# Designing a minibinder against MobC

The target is the plasmid mobilization relaxosome protein MobC from Cyanophyceae.

Target sequence: MPRKVQRTNTVAVRLTDDEKLDWDLKAHAAGLSISQLVRQAMERVRITNVGDRAIQIERTRQISKIGNNLNQIARWVNRYKTTANTVEVVTHLIAIEQALMALSEIKPKP

Starting binder: DLDDLDPEEIAEILKKFKKTFKKLGKKFKKLMKINKDLHDPLKVILKLIKRIIKRLDELIDEVLQQL

Folding the sequences together gives this model.
Amino acid sequence: MPRKVQRTNTVAVRLTDDEKLDWDLKAHAAGLSISQLVRQAMERVRITNVGDRAIQIERTRQISKIGNNLNQIARWVNRYKTTANTVEVVTHLIAIEQALMALSEIKPKP
Amino acid sequence: DLDDLDPEEIAEILKKFKKTFKKLGKKFKKLMKINKDLHDPLKVILKLIKRIIKRLDELIDEVLQQL
């Protein structure tokens, strides 16, 4: 029997059949009850304002575009030191500029 | 889920991009010397790299001003 912790409140959640199966499998794999799994998950949740989360997602997306295009340019330079189709490099540079402009437009504002 | 990036973290990423662009500019300048046929296209590439570095500097300043 549990020793001491008194939990006197109940929260109910409706699940699809697929959600229920997924939760049961996760709890079983972890050796936890559903209640224990939910409590552990809630301890890790961070509450972010919806607008702030959308801003952070878009910032990360634009930073990833810059990195990906930059990696493509670096691969091109390392492979084609004396010959090249430079149109591909220009294309990546334009994509990077577009990502930088989009990143500068992402502002938390009224 | 995505981790929140604070302005200092964003600025450090942008500074790493700037450093990489400077290295690429050096490699493209070497290519211009070796290959005459690429001189004019690489000139355009170097102009674009210079403009990107300027925009990175501006964005780094803007991000840090949010502190």

All structures and binding effects here are computed, and none has been tested by experiment.

## Design 1

Problem: The binder receives tyrosine in place of Leu14 and Arg55, histidine in place of Phe28, and glutamate in place of Gln66. Contacts, here and throughout, are with target residues: Leu14 grazes Leu103; Arg55 pairs with Glu97 and touches Met101; Phe28 packs against Ile73, Trp76 and Val77; Gln66 grazes Arg59. What happens?

Solution: Predicted affinity is lower, and no reliable pose emerges. Losing a salt bridge and making a hydrophobic contact more polar may both contribute.

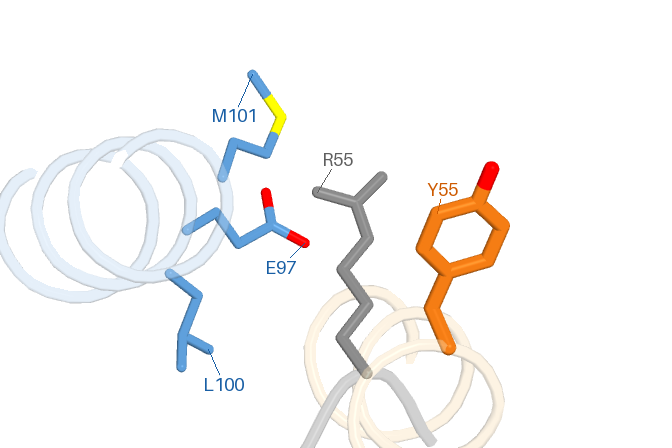
Tyrosine (orange) in place of Arg55 (gray), overlaid on the earlier pose near target Glu97, Leu100 and Met101 (blue). Here and below, any dashes link polar atoms that lie close in one sampled model; the text follows the consensus of the predictions, so the two can differ.

## Design 2

Problem: Phe17, on helix 1, covers Ile63, Ile66 and Gly67; Arg51, on helix 2, pairs with Glu97. What follows from leucine in place of Phe17, serine in place of Arg51 and tyrosine in place of Leu14?

Solution: The set is predicted to be strongly deleterious, leaving the pose uncertain. Leucine may cover too little surface, and serine cannot form a salt bridge.

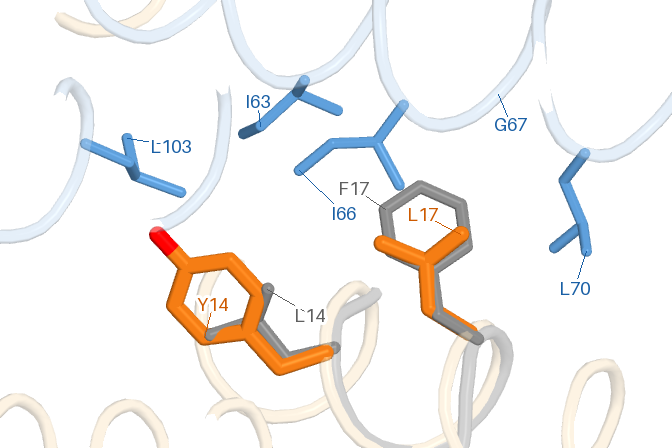
Leucine at 17 and tyrosine at 14, overlaid on the earlier pose near target Ile63, Ile66 and Leu103.

## Design 3

Problem: Leu56, on helix 2, packs against Leu100. How does threonine in its place fare?

Solution: It is predicted to boost binding greatly, and this becomes the working design. Threonine only brushes Leu100. Binder Phe17 gains Leu70, Phe28 gains Val89 and Glu62 hydrogen-bonds to Ser104, while Leu24 loses Val77. A smaller side chain may let the helices settle better.

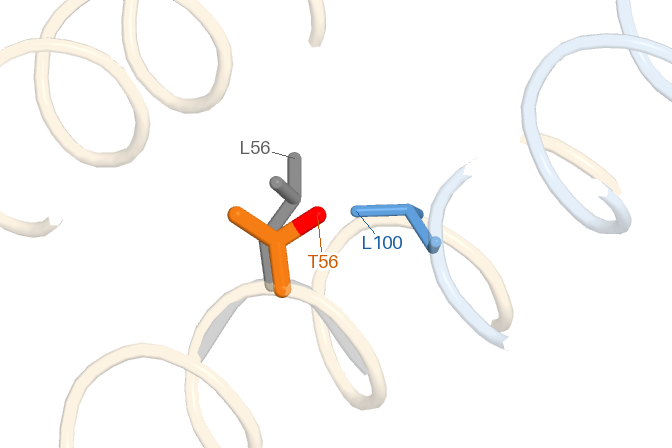
Threonine in place of Leu56, beside target Leu100.

## Design 4

Problem: Phe21 contacts Leu70 and Ile96, Leu31 contacts Tyr80, and loop residue Asn35 has no steady partner. What do leucine, tyrosine and aspartate, respectively, do in their place?

Solution: They are computed to be highly unfavorable, with no dependable pose. Losing the ring at 21 is one possible cause.

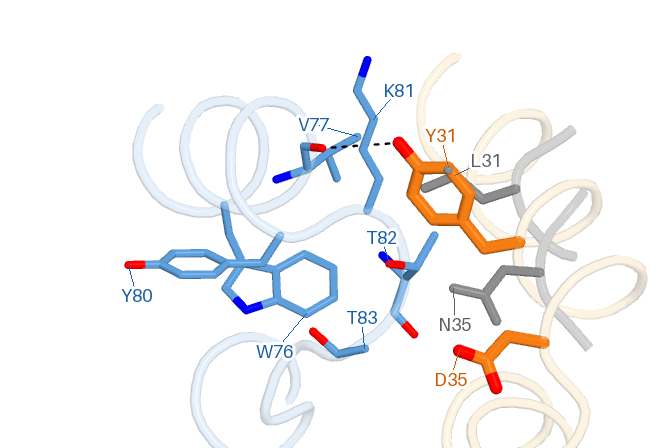
Tyrosine at 31 and aspartate at 35, with target Trp76, Tyr80 and Lys81.

## Design 5

Problem: Phe17 now spans Ile63, Ile66, Gly67 and Leu70. What about valine in its place?

Solution: Predicted affinity is far lower, and the binder cannot be placed confidently. Valine is probably too short to fill the space over the target's Gly67, which has no side chain.

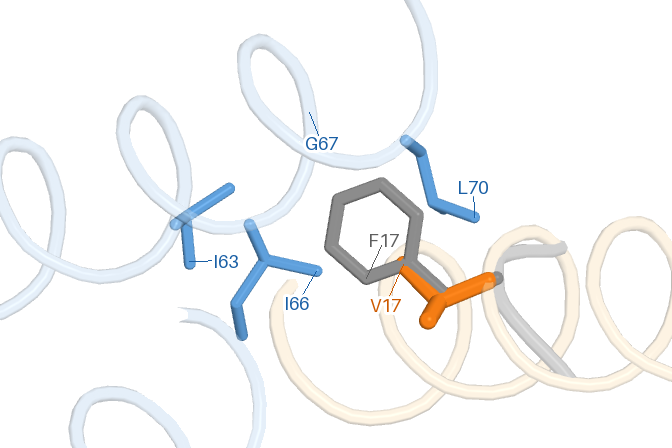
Valine in place of Phe17, overlaid on the earlier pose near target Ile63, Ile66, Gly67 and Leu70.

## Design 6

Problem: In the opening loop, Leu2 packs and backbone-bonds to Thr60, Asp3 grazes Gln56 and Thr60, and Asp4 grazes Arg53 and Gln56. Leu59 contacts Leu103 and Ser104. What comes of asparagine in place of Leu2, glycine in place of Asp3, and isoleucine in place of Asp4 and Leu59?

Solution: The combination is predicted to be beneficial and is carried forward. Binder Ile4 packs against Gln56 and Ile57, and Ile59 adds Leu100. Asn2 lets go, but Leu5 takes over at Thr60 and reaches Ile63. Added hydrophobic contact plausibly outweighs Leu48 losing Val90.

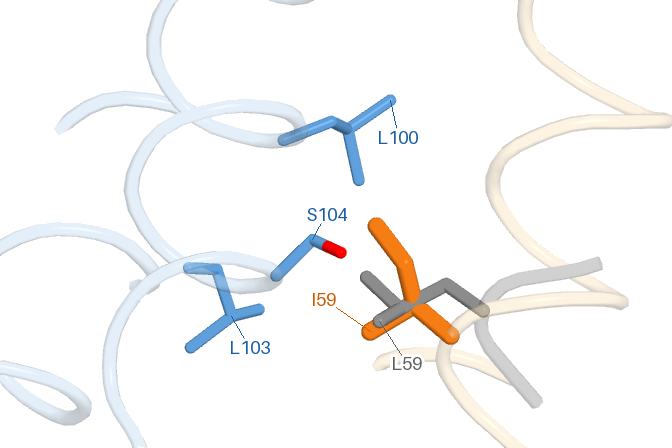
Isoleucine in place of Leu59, with target Leu100, Leu103 and Ser104.

## Design 7

Problem: Ile10 contacts Arg59 and Ile63, Leu14 contacts Ile63 and Leu103, and Asp37 has no steady partner. How do valine, phenylalanine and glutamate, respectively, fare in their place?

Solution: They are predicted to diminish binding sharply. Binder Phe14 adds Ile66 and Leu100, but Val10 disengages and Leu5 loses Thr60 and Ile63. The bulkier ring or the shorter valine may unseat the loop.

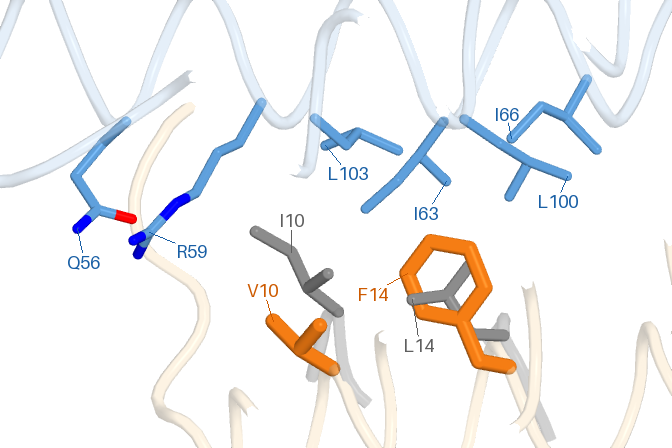
Phenylalanine at 14 and valine at 10, with target Arg59, Ile63 and Leu103.

## Design 8

Problem: Ile52, on helix 2, rests against Leu93 and Ile96. Does leucine in its place matter?

Solution: The replacement is predicted to be neutral and is not kept. Leucine retains Ile96 and trades Leu93 for Glu97 and Leu100, apparently an even exchange.

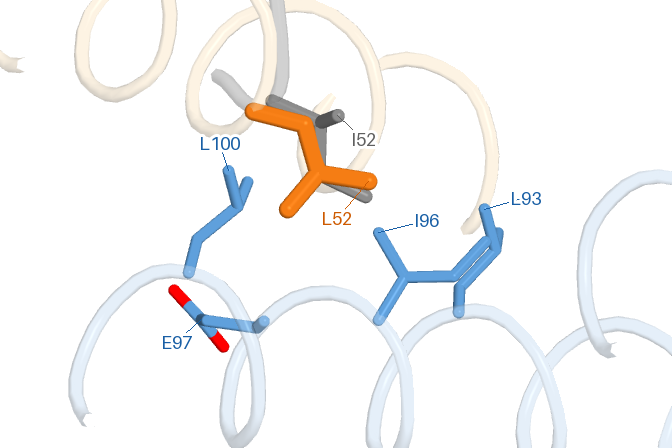
Leucine in place of Ile52, with target Leu93, Ile96, Glu97 and Leu100.

## Design 9

Problem: Leu24 packs against Ile73, and Leu31 grazes Trp76. What if arginine in place of Leu24 and alanine in place of Leu31 accompany leucine in place of Ile52?

Solution: Predicted affinity is much lower. The pose shifts, binder Arg24 and Ala31 hold no steady contacts, and Leu52 touches only Glu97. As leucine alone was neutral, suspicion falls on the other two, particularly a charge facing a hydrophobic patch.

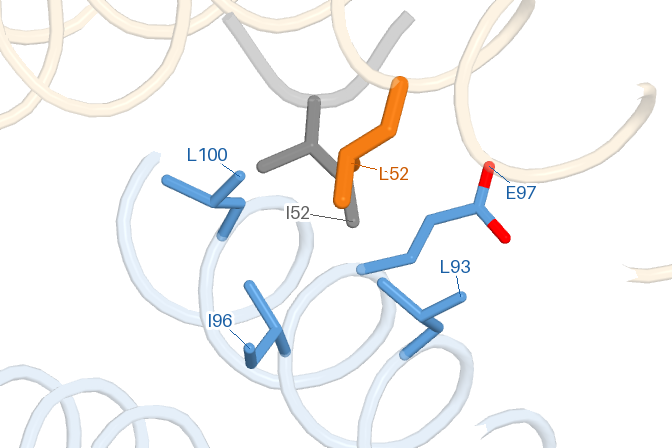
Leucine in place of Ile52, near target Leu93, Ile96 and Glu97.

## Design 10

Problem: Asp6 grazes Gln56, Arg51 pairs with Glu97, and Ile59 contacts Leu100, Leu103 and Ser104. What results from arginine in place of Asp6, glutamine in place of Arg51, and valine in place of Ile59 and the lightly engaged Leu31?

Solution: This is computed to be very unfavorable. The salt bridge disappears, binder Val59 keeps only Leu103, and Leu14 loses that same residue. Lost charge pairing and thinner packing probably both count.

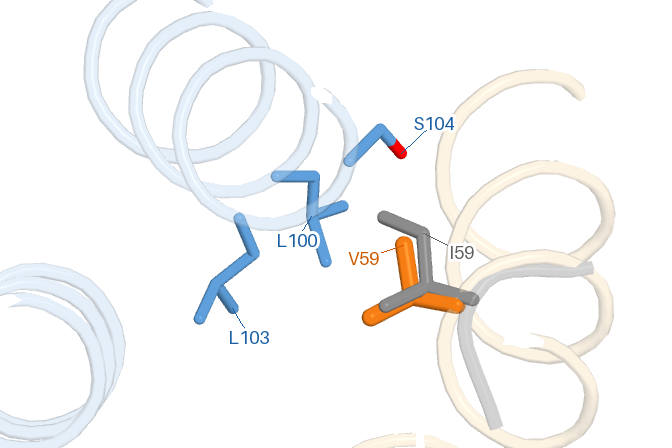
Valine in place of Ile59, with target Leu100, Leu103 and Ser104.

## Design 11

Problem: Phe17 and Phe21 share Leu70, while Lys27 lies against Val77. What do tyrosine, asparagine and phenylalanine, respectively, do in their place?

Solution: They are predicted to be severely deleterious, and no trustworthy pose is found. Polar groups at 17 and 21 may be costly to bury.

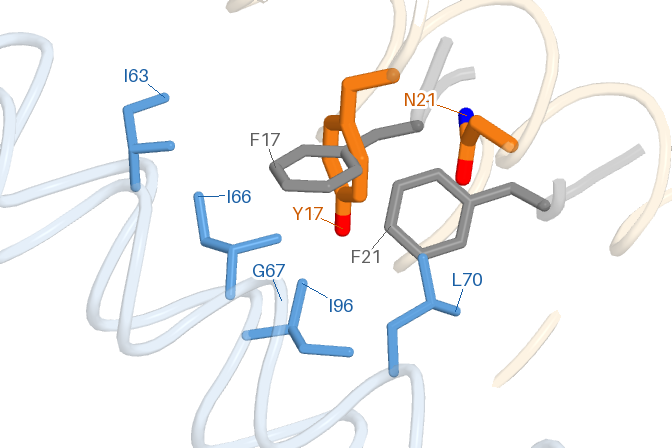
Tyrosine at 17 and asparagine at 21, overlaid on the earlier pose near target Ile63, Leu70 and Ile96.

## Design 12

Problem: Leu24 contacts Ile73, Glu62 hydrogen-bonds to Ser104, and Gln66 hydrogen-bonds to Arg59 and touches Pro108. How do tyrosine, aspartate and asparagine, respectively, perform in their place?

Solution: Predicted affinity is about unchanged, so the working design stays. Binder Tyr24 spans Leu70, Ile73 and Ala74, while the shorter Asp62 and Asn66 lose their partners and Phe28 loses Ile73. Gains and losses may cancel.

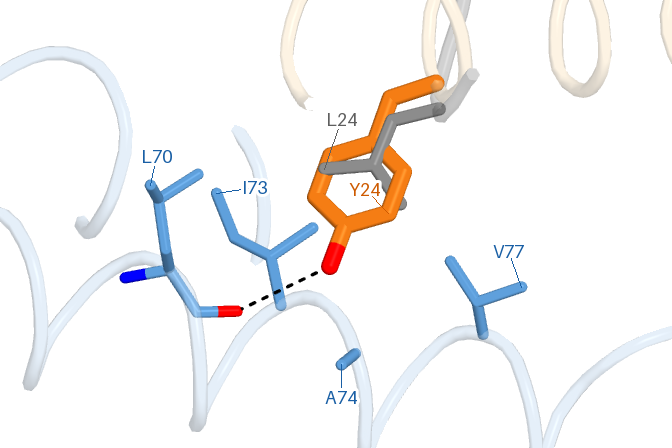
Tyrosine in place of Leu24, with target Leu70, Ile73 and Ala74.

## Design 13

Problem: Phe21 bridges Leu70 and Ile96, Ile52 contacts Leu93 and Ile96, and Asp37 is unengaged. What follows from leucine in place of Phe21 and Ile52, with lysine in place of Asp37?

Solution: The set is predicted to diminish binding. Binder Leu52 remains packed, but Leu21 has no steady contact, and Phe17 trades Ile63 and Gly67 for Ile96. Leucine at 21 probably leaves a gap.

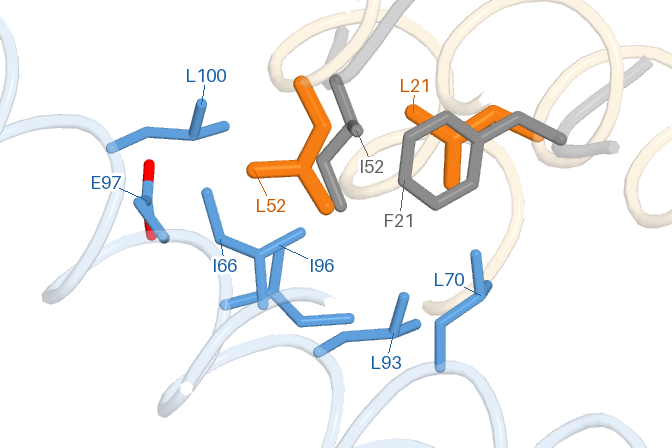
Leucines at 21 and 52, with target Leu70, Leu93 and Ile96.

## Design 14

Problem: Leu5 backbone-bonds to Thr60 and packs against it and Ile63; Glu62 bonds to Ser104; Asp6 and Leu31 graze the target. What about glutamine in place of Leu5, serine in place of Asp6, alanine in place of Leu31 and arginine in place of Glu62?

Solution: Predicted affinity is markedly lower. Binder Gln5 and Arg62 make only glancing contacts, and Ser6 and Ala31 no steady ones. Losing the loop's hydrophobic anchor is a likely contributor.

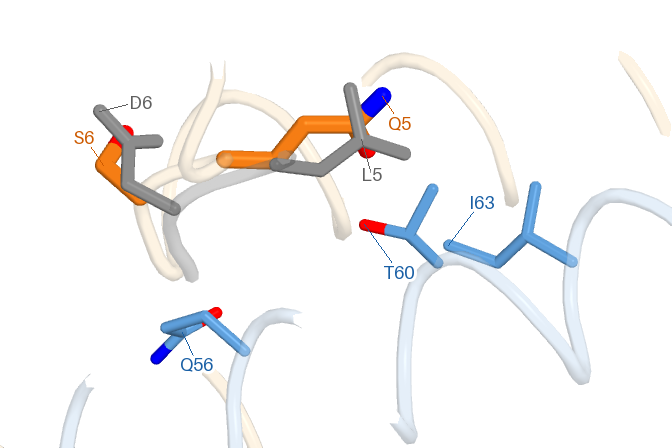
Glutamine at 5 and serine at 6, with target Gln56, Thr60 and Ile63.

## Design 15

Problem: Asp6 grazes Gln56, Gly25 on helix 1 has no steady partner, and Gln66 hydrogen-bonds to Arg59. How do asparagine, alanine and glutamate, respectively, fare in their place?

Solution: They are computed to be favorable and enter the working design. Binder Glu66 forms a salt bridge with Arg59 and still touches Pro108. Alanine may also steady the helix, so credit cannot be assigned.

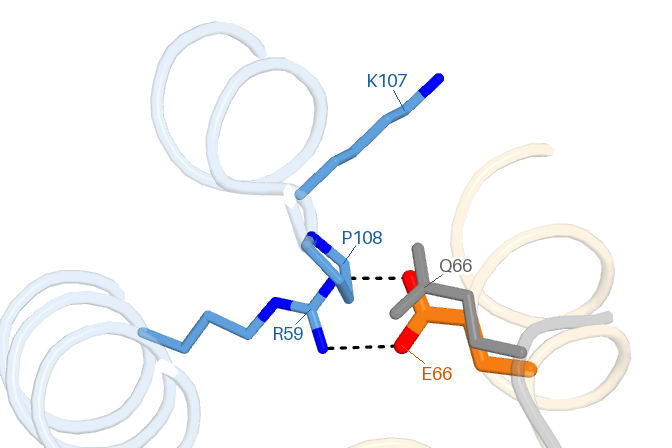
Glutamate in place of Gln66, with target Arg59, Lys107 and Pro108.

## Design 16

Problem: Phe21 still contacts Leu70 and Ile96. What does tyrosine in its place do?

Solution: It is predicted to be neutral and is not adopted. Both contacts persist, suggesting that the ring matters and a hydroxyl is tolerated.

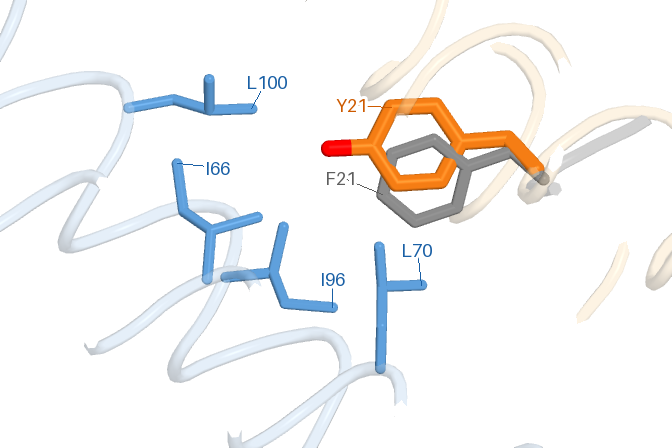
Tyrosine in place of Phe21, with target Leu70 and Ile96.

## Design 17

Problem: Asp1 grazes Arg53, Phe17 covers the Gly67 patch, Ile52 contacts Leu93, Ile96 and Glu97, and Glu66 pairs with Arg59. What comes of tyrosine in place of Asp1, methionine in place of Phe17 and Ile52, and glutamine in place of Glu66?

Solution: These are predicted to diminish binding substantially. Binder Met52 adds Leu100, but Met17 misses Gly67, the salt bridge becomes a hydrogen bond, and Glu62 loses Ser104. Flexible methionine may substitute poorly for a flat ring.

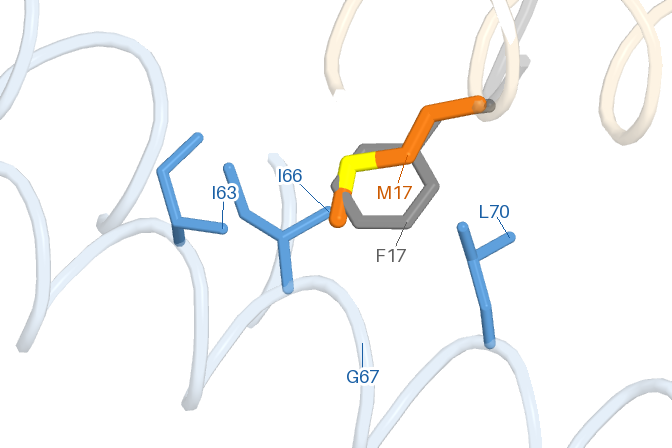
Methionine in place of Phe17, with target Ile63, Ile66, Gly67 and Leu70.

## What MobC wants from a binder

Design 15 is best overall, combining the replacements from designs 3, 6 and 15. Its modeled interface is confident, and its predicted affinity is far higher than at the start.

Final binder: DNGILNPEEIAEILKKFKKTFKKLAKKFKKLMKINKDLHDPLKVILKLIKRIIKRTDEIIDEVLQEL

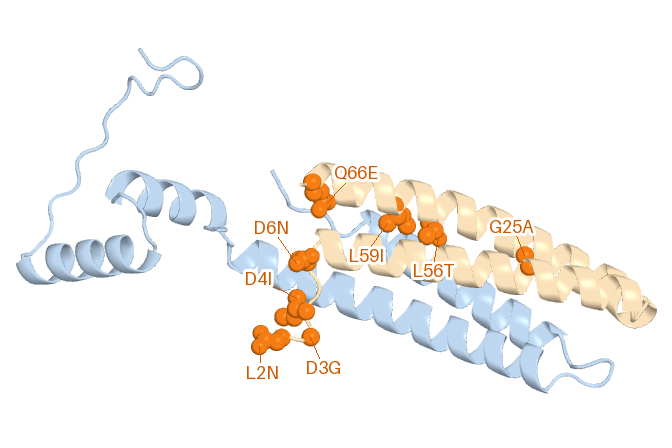
The final complex, with the target pale blue, the binder pale orange and changed side chains as orange spheres.

The predictions favor hydrophobic coverage of the target's helices. On binder helix 1, that means phenylalanine at 17 over Ile63, Ile66, Gly67 and Leu70, an aromatic ring at 21 between Leu70 and Ile96, and an uncharged, bulky residue at 24. Phe28 continues the strip over Trp76 and Val77, while Ile4, Leu5 and Ile10 hold the other end.

On helix 2, Ile45, Leu48 and Ile49 gather on the target's Leu93. The models accept isoleucine or leucine at 52, prefer threonine to leucine at 56, and retain isoleucine at 59. Polar partners complete the interface: binder Arg51 with Glu97, Glu62 with Ser104, and Glu66 with Arg59.

The predictions discourage shrinking either ring at 17 or 21, putting charge at 24, shortening Ile10 or Ile59, making Leu5 polar and removing salt bridges. Apart from valine at 17, these warnings come from combined replacements, so individual blame remains uncertain.